Designing a nanobody against an acyl carrier protein

The surface this nanobody covers is a helix with exposed hydrophobic side chains, bordered by acidic loops and part of another helix. It belongs to an acyl carrier protein from the Bacteroidota/Chlorobiota group.

Target sequence: MEDKFIDALKEALEMEDQEINFDDNFRDYDTWDSLSRLSLIAVLDSEFDVQIEDAKFAKLITVRDLYNAVVPTE

Starting nanobody: QVQLVESGGGLVQAGGSLRLSCTASGRTSSLRPMAWFRQAPGKEREFLATVFFRRGRTYYMDSVKGRFTISRDKGKNTVYLQMDSLKPEDTAVYYCTARVERRGGDLYWGQGTQVTVSS

Predicted starting complex, target first:
Amino acid sequence: MEDKFIDALKEALEMEDQEINFDDNFRDYDTWDSLSRLSLIAVLDSEFDVQIEDAKFAKLITVRDLYNAVVPTE
Amino acid sequence: QVQLVESGGGLVQAGGSLRLSCTASGRTSSLRPMAWFRQAPGKEREFLATVFFRRGRTYYMDSVKGRFTISRDKGKNTVYLQMDSLKPEDTAVYYCTARVERRGGDLYWGQGTQVTVSS
């Protein structure tokens, strides 16, 4: 599950050659922009069947926050 | 100087098909057309589809999934949008967008191409 999520995130952000740390603020990545945001939302919907509302997405800061919104621990 | 040029728009009957293309030109070889948007009169610009740079995987919004296909040429300088089973609701100005490979920032936009689907 984590591997699938990380692969999806790397592809959406064009970071396939880089490591992603769960404590990173994903908006600080060099590839973050308005297209990356939209692309990420589409990837998460397609791969995980999750639609994150704009208000909820705005509150997510770290990669861990994003992961927990996509793959609930329960 | 960087330009994105969309083409292939036009008038088509409902149920028909169109193929749009978007070619990046200018001095930067790292600029990649990657996505399509559209804007209907009185509506906000709508994201439709993207093709990712390295692996070429494609993703679509629900409104066009199964009807539209995004693709790109081998040189990654041109992106296409094959539009099948067109509906009057698809009437809009269609825009491609591009960005510098592996770098976030300002997106580059084309001037748009009009697609009109008659009932």
């Amino acid at each position: 599950m984590e591997d699938k999520f990380i692969d999806a995130l790397k592809e959406a952000l064009e970071m396939e050659d880089q490591e992603i740390n769960f404590d990173d603020n994903f908006r600080d990545y060099d590839t973050w922009d308005s297209l990356s945001r939209l692309s990420l939302i589409a990837v998460l919907d397609s791969e995980f069947d999750v639609q994150i509302e704009d208000a909820k997405f705005a509150k997510l800061i770290t990669v861990r926050d994003l992961y927990n919104a996509v793959v609930p621990t329960e | 100087q960087v330009q994105l040029v969309e083409s292939g728009g036009g008038l088509v009957q409902a149920g028909g098909s169109l193929r749009l293309s978007c070619t990046a030109s200018g001095r930067t070889s790292s600029l990649r057309p990657m996505a399509w948007f559209r804007q209907a009169p009185g509506k906000e610009r709508e994201f439709l589809a993207t093709v990712f740079f390295r692996r070429g995987r494609t993703y679509y919004m629900d409104s066009v999934k199964g009807r539209f296909t995004i693709s790109r040429d081998k040189g990654k300088n041109t992106v296409y949008l094959q539009m099948d089973s067109l509906k009057p609701e698809d009437t809009a100005v269609y825009y491609c967008t591009a960005r510098v490979e592996r770098r976030g920032g300002d997106l580059y936009w084309g001037q748009g191409t009009q697609v009109t689907v008659s009932s």

The structures and the effects on binding are all predictions, drawn from modelled interfaces and never measured. Numbering runs sequentially along each chain, not by an antibody scheme. Every change is made in the nanobody, and each candidate is compared with the working design, the best so far.

1. Q: What happens on changing arginine 57 to asparagine in CDR2? A: Predicted binding stays about the same, so the working design stands. The arginine forms a salt bridge with the target's Glu11, and asparagine offers a hydrogen bond to the same residue. Although a few polar contacts elsewhere lapse, a neutral donor appears to serve about as well as a charge.

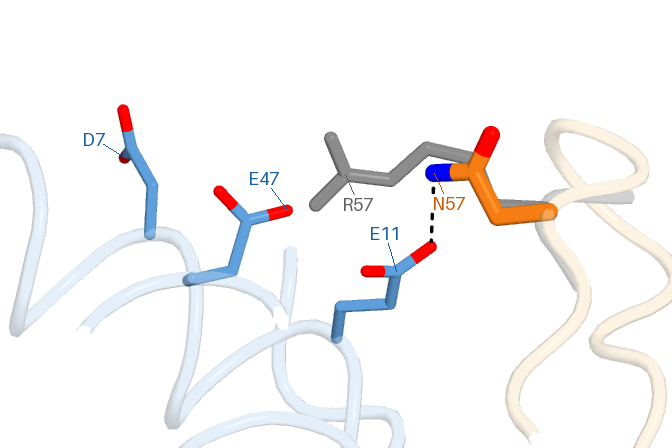
Arginine 57 to asparagine near the target's Asp7, Glu11 and Glu47, with the old side chain gray, the new one orange and target residues blue. Here and below, any dashes link polar atoms that lie close in one sampled model; the description keeps to bonds found in a majority of the models.

2. Q: Suppose we change methionine 34 to tryptophan and alanine 35 to tryptophan in CDR1, with phenylalanine 52 to isoleucine in CDR2? A: The candidate is less likely to bind, by the model, and is dropped. The original residues rest against the target's Glu14, its Leu35, and its patch around Ala12 and Val43, respectively. No reliable pose emerges. Crowding by the tryptophans and loss of the phenyl ring are both possible causes.

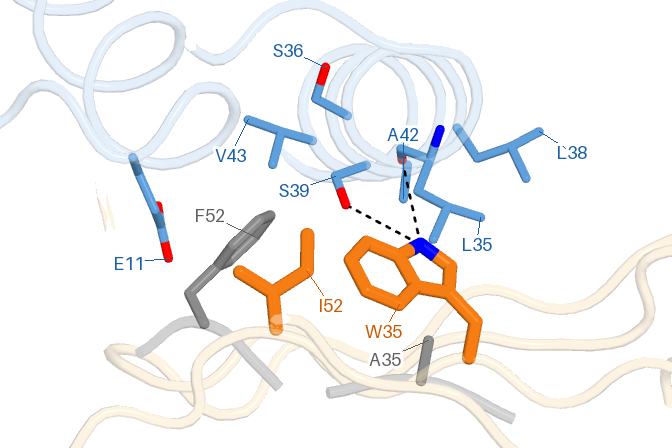
Phenylalanine 52 to isoleucine and alanine 35 to tryptophan, with the target's Glu11, Leu35, Ser39 and Val43.

3. Q: What about glycine 104 to proline in CDR3? A: It is predicted to bind more weakly and is set aside. The glycine shares a backbone hydrogen bond with the target's Asp30. Proline has no amide hydrogen and stiffens the chain, which may be why the model cannot settle on a placement.

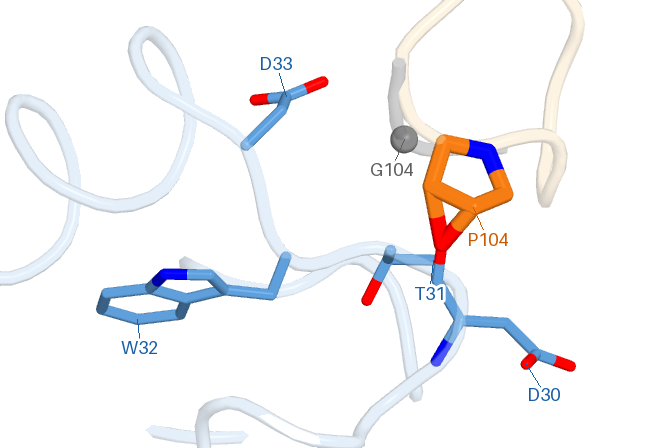
Glycine 104 to proline beside the target's Asp30 to Asp33 loop.

4. Q: How does the design fare with tyrosine 59 to asparagine in CDR2, plus arginine 99 to tyrosine and arginine 103 to asparagine in CDR3? A: It is far less likely to bind, by the model, so we keep the working design. Tyr59 lies across the target's Ala42, Val43 and Ser46 and hydrogen bonds to its Glu11 and Glu47. Arg99 pairs with the target's Glu14 and Asp33, while Arg103 only grazes the surface. With no dependable new pose, the loss cannot be pinned on one change.

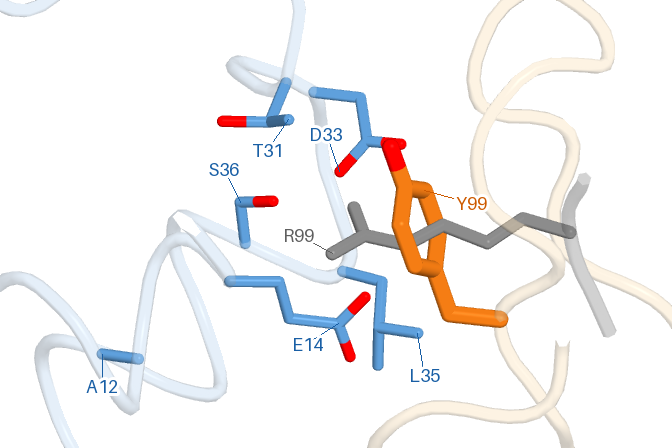
Arginine 99 to tyrosine among the target's Glu14, Thr31, Asp33 and Ser36.

5. Q: And threonine 50 to serine and tyrosine 59 to leucine in CDR2, with arginine 103 to lysine and leucine 107 to methionine in CDR3? A: Weaker binding is predicted, and none is kept. Thr50 and Arg103 make only glancing contact, and Leu107 leans on the target's Leu35. Leucine at 59 cannot supply tyrosine's hydrogen bonds, a plausible cost, but the pose is too uncertain to tell.

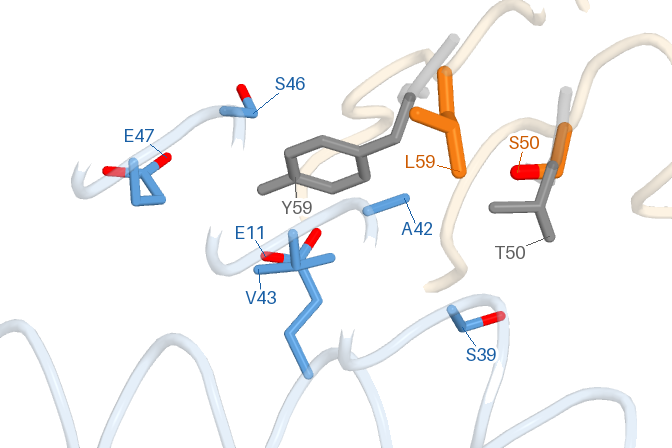
Tyrosine 59 to leucine and threonine 50 to serine, with the target's Glu11, Ser39, Val43 and Glu47.

6. Q: What follows from arginine 54 to tyrosine in CDR2? A: By the model, binding becomes less likely, so arginine stays. It lies against the target's Glu16 and forms a salt bridge with its Asp17. The candidate has no trustworthy pose, but losing a positive charge beside these acids is a reasonable explanation.

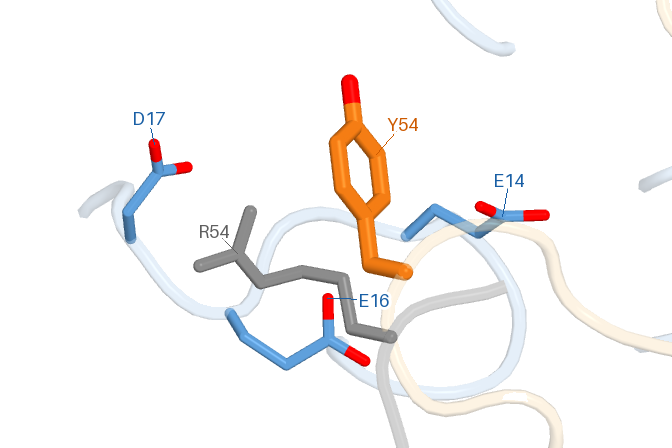
Arginine 54 to tyrosine near the target's Glu14, Glu16 and Asp17.

7. Q: What does proline 33 to glutamine do in CDR1? A: This candidate is predicted to bind more tightly and becomes the working design. Proline makes no lasting contact, whereas glutamine lies along the target's Leu35 and hydrogen bonds to its Ser39. A long side chain with a polar tip seems to suit this mixed surface. Neighbors adjust too, with the nanobody's Phe52 leaving the target's Ser39 and Val43.

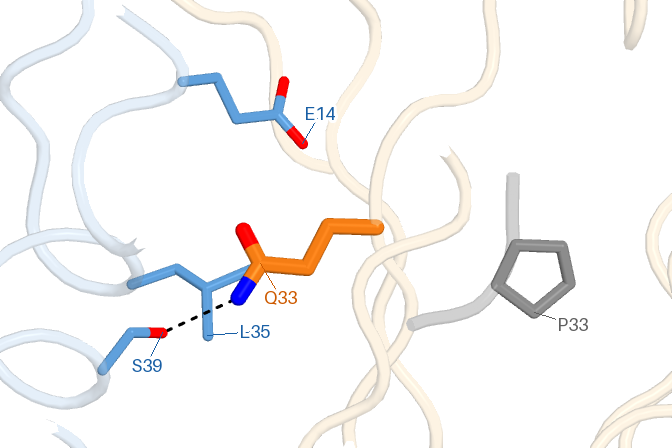
Proline 33 to glutamine with the target's Glu14, Leu35 and Ser39, the old binder laid onto the new pose.

8. Q: What if we then change glutamine 33 to serine? A: Predicted binding weakens, and glutamine is retained. Serine hydrogen bonds to the target's Glu14 but gives up both Leu35 and Ser39. Polarity alone seems insufficient without the length to reach that helix.

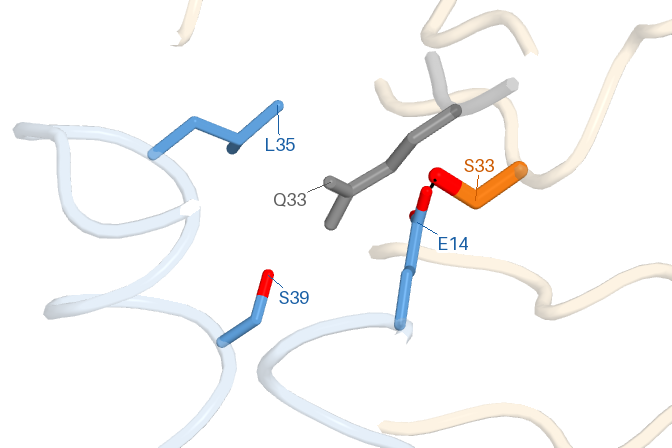
Glutamine 33 to serine near the target's Glu14, Leu35 and Ser39.

9. Q: How does phenylalanine 52 to isoleucine fare by itself? A: The model makes it far less likely to bind, and it is discarded. The phenyl ring covers the target's Glu11, Ala12 and Glu14, while the isoleucine candidate finds no convincing pose. Both residues are hydrophobic, so the flat aromatic shape probably matters.

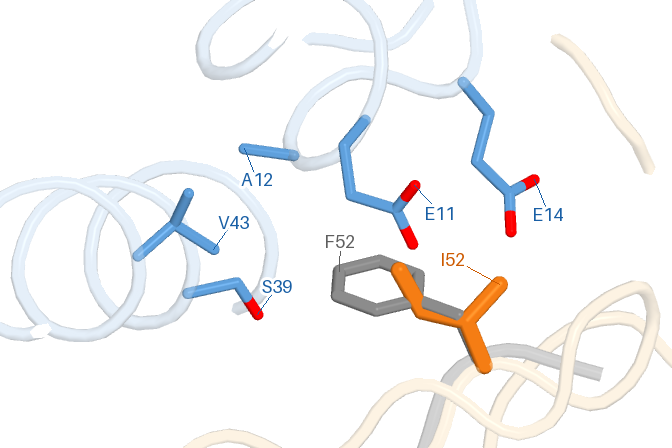
Phenylalanine 52 to isoleucine with the target's Glu11, Ala12 and Glu14, the variant laid onto the earlier design's pose.

10. Q: What comes of tyrosine 59 to threonine? A: The candidate is predicted to bind more weakly, so tyrosine remains. Threonine still meets the target's Ala42 and Val43 but loses Glu11 and Ser46. It presumably covers too little surface, even though the nanobody's Arg57 gains a salt bridge to the target's Glu47.

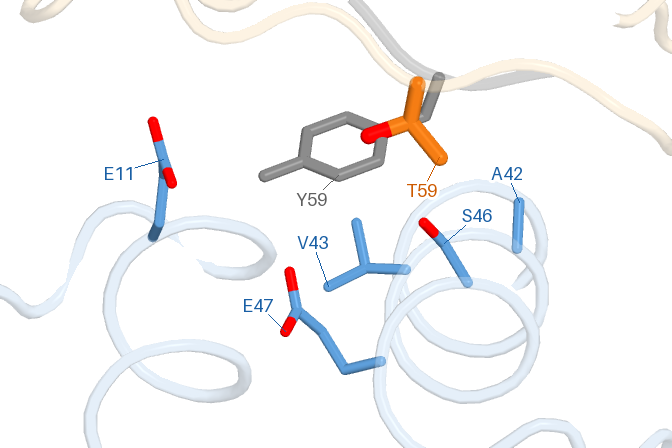
Tyrosine 59 to threonine beside the target's Glu11, Ala42, Val43 and Ser46.

11. Q: What about arginine 99 to histidine? A: It is about as likely to bind, by the model, and is not adopted. In the current pose, the arginine only brushes the target. Histidine hydrogen bonds to the target's Glu14 and Asp33 and touches its Leu35, so the contacts do not explain the lack of gain.

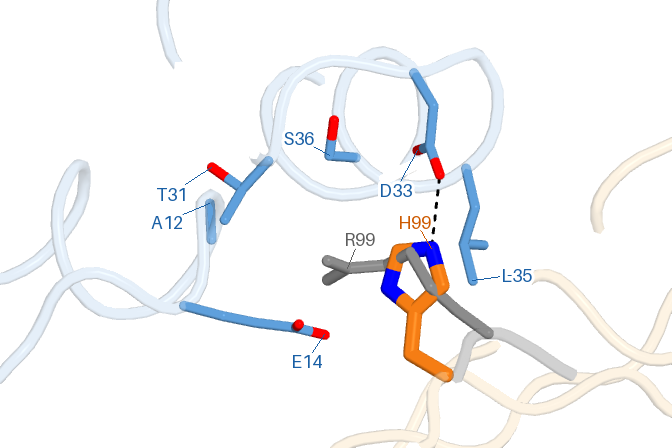
Arginine 99 to histidine among the target's Glu14, Asp33 and Leu35.

12. Q: Suppose we combine phenylalanine 52 to tyrosine with arginine 99 to asparagine and glutamate 101 to aspartate, the latter two in CDR3? A: Tighter binding is predicted, and all three enter the working design. Tyr52 keeps a ring on the target's Ala12 and Glu14, adds a hydrogen bond to the Ala12 backbone, and reaches Ser39 and Val43. Asn99 hydrogen bonds to the target's Asp33 and Ser36, while position 101 stays out of steady contact. The nanobody's Arg32 also engages the target's Thr31 and Asp33. This candidate alone cannot divide the credit.

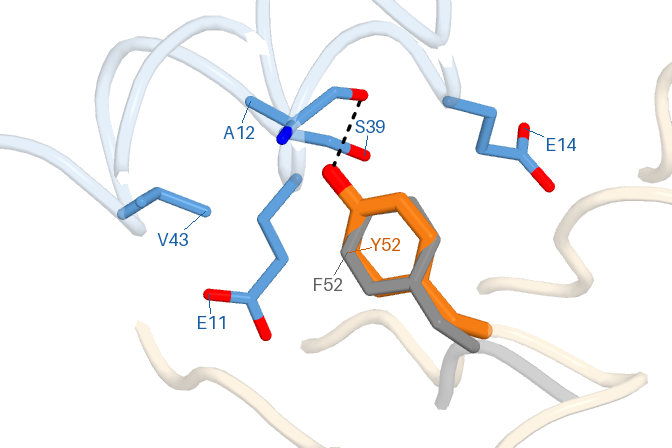
Phenylalanine 52 to tyrosine with the target's Ala12, Glu14, Ser39 and Val43.

13. Q: What is the effect of threonine 58 to alanine in CDR2? A: By the model, the candidate is more likely to bind, and it becomes the working design. Neither side chain holds a contact with the target, though the nanobody's Gln33 gains a hydrogen bond to the backbone of the target's Ala12. Any benefit is probably indirect.

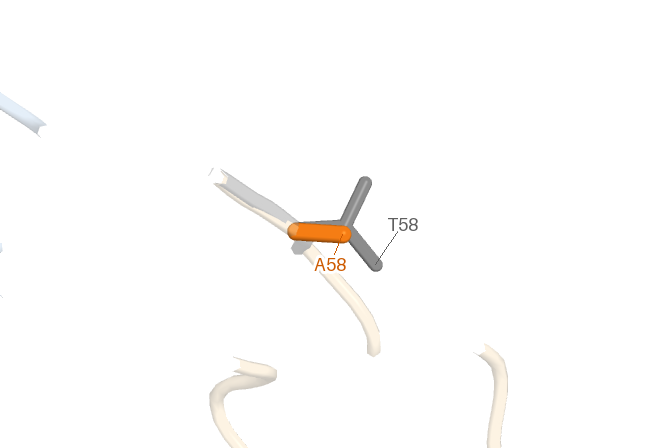
Threonine 58 to alanine, with no target residue close enough to be drawn.

14. Q: And glycine 104 to alanine? A: Predicted binding hardly moves, and the working design stays as it is. Glycine now only skims the target's Asp30 and Trp32, and alanine makes no steady contact. The nanobody's Arg103 loses its salt bridge to the target's Asp30 at no evident cost, suggesting that this edge contributes little here.

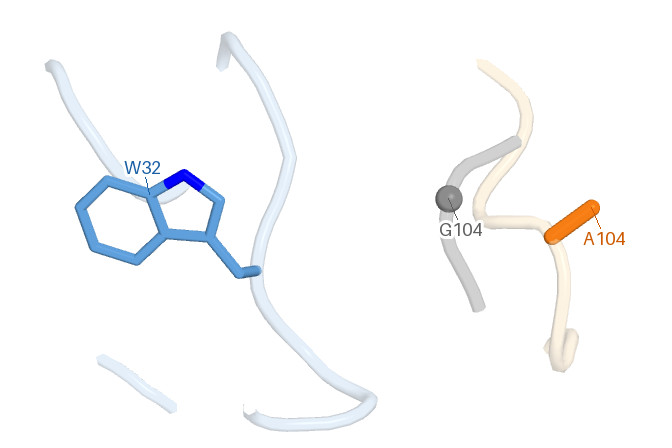
Glycine 104 to alanine near the target's Trp32.

15. Q: What happens with tyrosine 52 to phenylalanine alone? A: It is predicted to bind more weakly, so tyrosine is kept. Without the hydroxyl, the hydrogen bond to the backbone of the target's Ala12 disappears, along with contact with its Ser39 and Val43. The nanobody's Gln33 also loses hydrogen bonds to the target's Ala12, Glu14 and Ser36. This isolates the hydroxyl's value, which may lie in positioning both the ring and its neighbor.

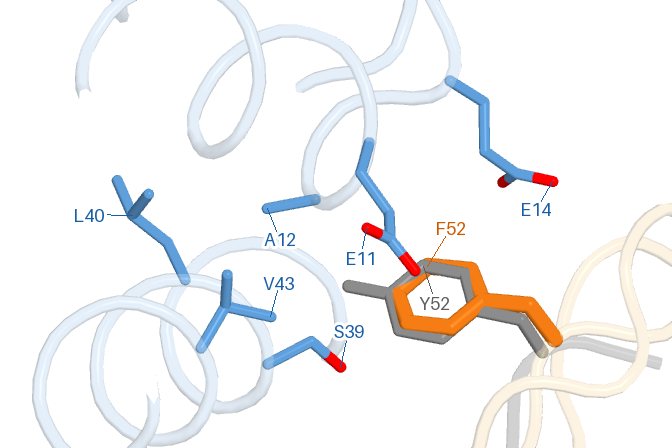
Tyrosine 52 to phenylalanine beside the target's Ala12, Glu14, Ser39 and Val43.

16. Q: What if tyrosine 52 to phenylalanine comes with threonine 97 to glutamine, alanine 98 to tyrosine and arginine 103 to threonine in CDR3? A: Much weaker binding is predicted, and the set is rejected. Position 52 again loses its bond to the target's Ala12. Positions 97 and 98 loosen or lose their contact with the target's Leu35, and 103 lets go of its Asp28 and Asp30. The nanobody's Arg32 also releases the target's Thr31 and Asp33. These losses may add up.

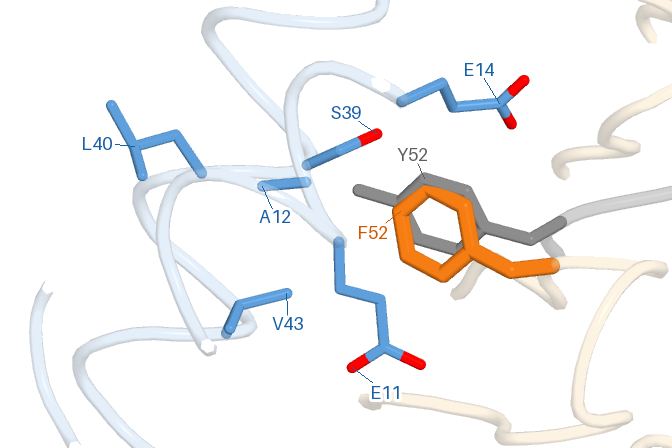
Tyrosine 52 to phenylalanine with the target's Glu11, Ala12, Glu14 and Val43.

17. Q: How about phenylalanine 53 to tryptophan, arginine 55 to threonine and arginine 57 to histidine in CDR2, together with glycine 104 to alanine? A: This candidate is more likely to bind, by the model, and all four changes join the working design. His57 trades salt bridges with the target's Glu11 and Glu47 for a hydrogen bond to Glu11, which the nanobody's Tyr59 now touches too. Thr55 gives up a salt bridge to the target's Glu16, and Trp53 and Ala104 have no lasting contact. The contacts do not account for the gain, but those salt bridges appear dispensable.

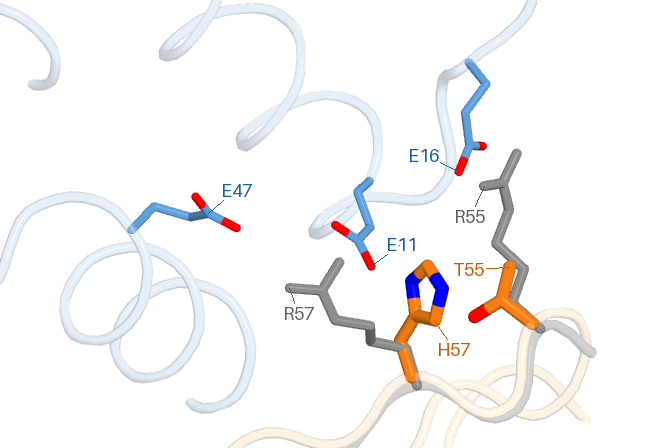
Arginine 57 to histidine and arginine 55 to threonine, with the target's Glu11, Glu16 and Glu47.

18. Q: What results from glutamine 33 to isoleucine, tyrosine 52 to phenylalanine and asparagine 99 to arginine? A: The model makes binding far less likely, and the working design stands. Ile33 still touches the target's Leu35 but cannot hydrogen bond to its Glu14, Ser36 or Ser39, and Phe52 lacks the bond to its Ala12. Arg99 forms salt bridges with the target's Glu14 and Asp33, while the nanobody's Arg32 loses Glu14 and Thr31. The two arginines may compete for one site, though these changes cannot be separated.

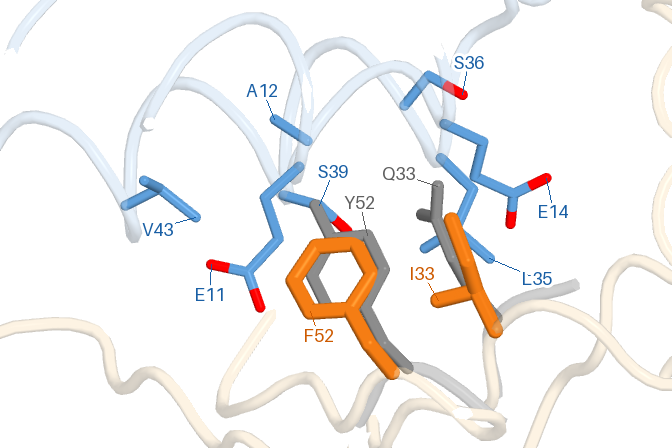
Tyrosine 52 to phenylalanine and glutamine 33 to isoleucine, with the target's Ala12, Glu14, Leu35 and Ser39.

The best design overall is candidate 17, which has a confidently modelled interface and is predicted to bind far more tightly than the start. It carries Gln33, Tyr52, Trp53, Thr55, His57, Ala58, Asn99, Asp101 and Ala104.

Final nanobody: QVQLVESGGGLVQAGGSLRLSCTASGRTSSLRQMAWFRQAPGKEREFLATVYWRTGHAYYMDSVKGRFTISRDKGKNTVYLQMDSLKPEDTAVYYCTANVDRRAGDLYWGQGTQVTVSS

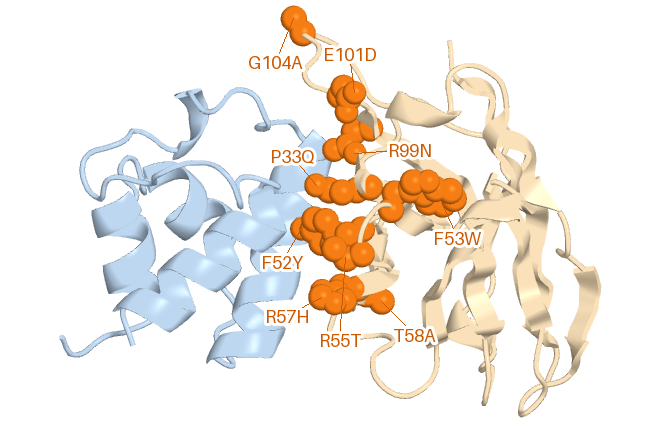
The whole final complex, with the target pale blue, the binder pale orange and side chains that differ from the start as orange spheres.

So what does this target want? The predictions favor side chains that both cover surface and make hydrogen bonds. Nanobody position 33 does best with glutamine, spanning the target's Glu14, Leu35, Ser36 and Ser39. Position 52 favors tyrosine, for its ring and its bond to the target's Ala12 backbone. Position 59 also favors tyrosine, stretching from the target's Glu11 across Ala42, Val43 and Ser46.

Around these, the nanobody's Ala35, Phe37, Phe47 and Leu107 give hydrophobic cover to the target's Leu35 and Leu38, and its Arg32 pairs with the target's Glu14 and Asp33. Neutral hydrogen-bonding residues suffice at 57 and 99, so an acidic target need not be met with arginine everywhere.

The predictions argue against shortening 33 or 59, removing the ring or hydroxyl at 52, replacing arginine 54 with tyrosine, and putting proline at 104.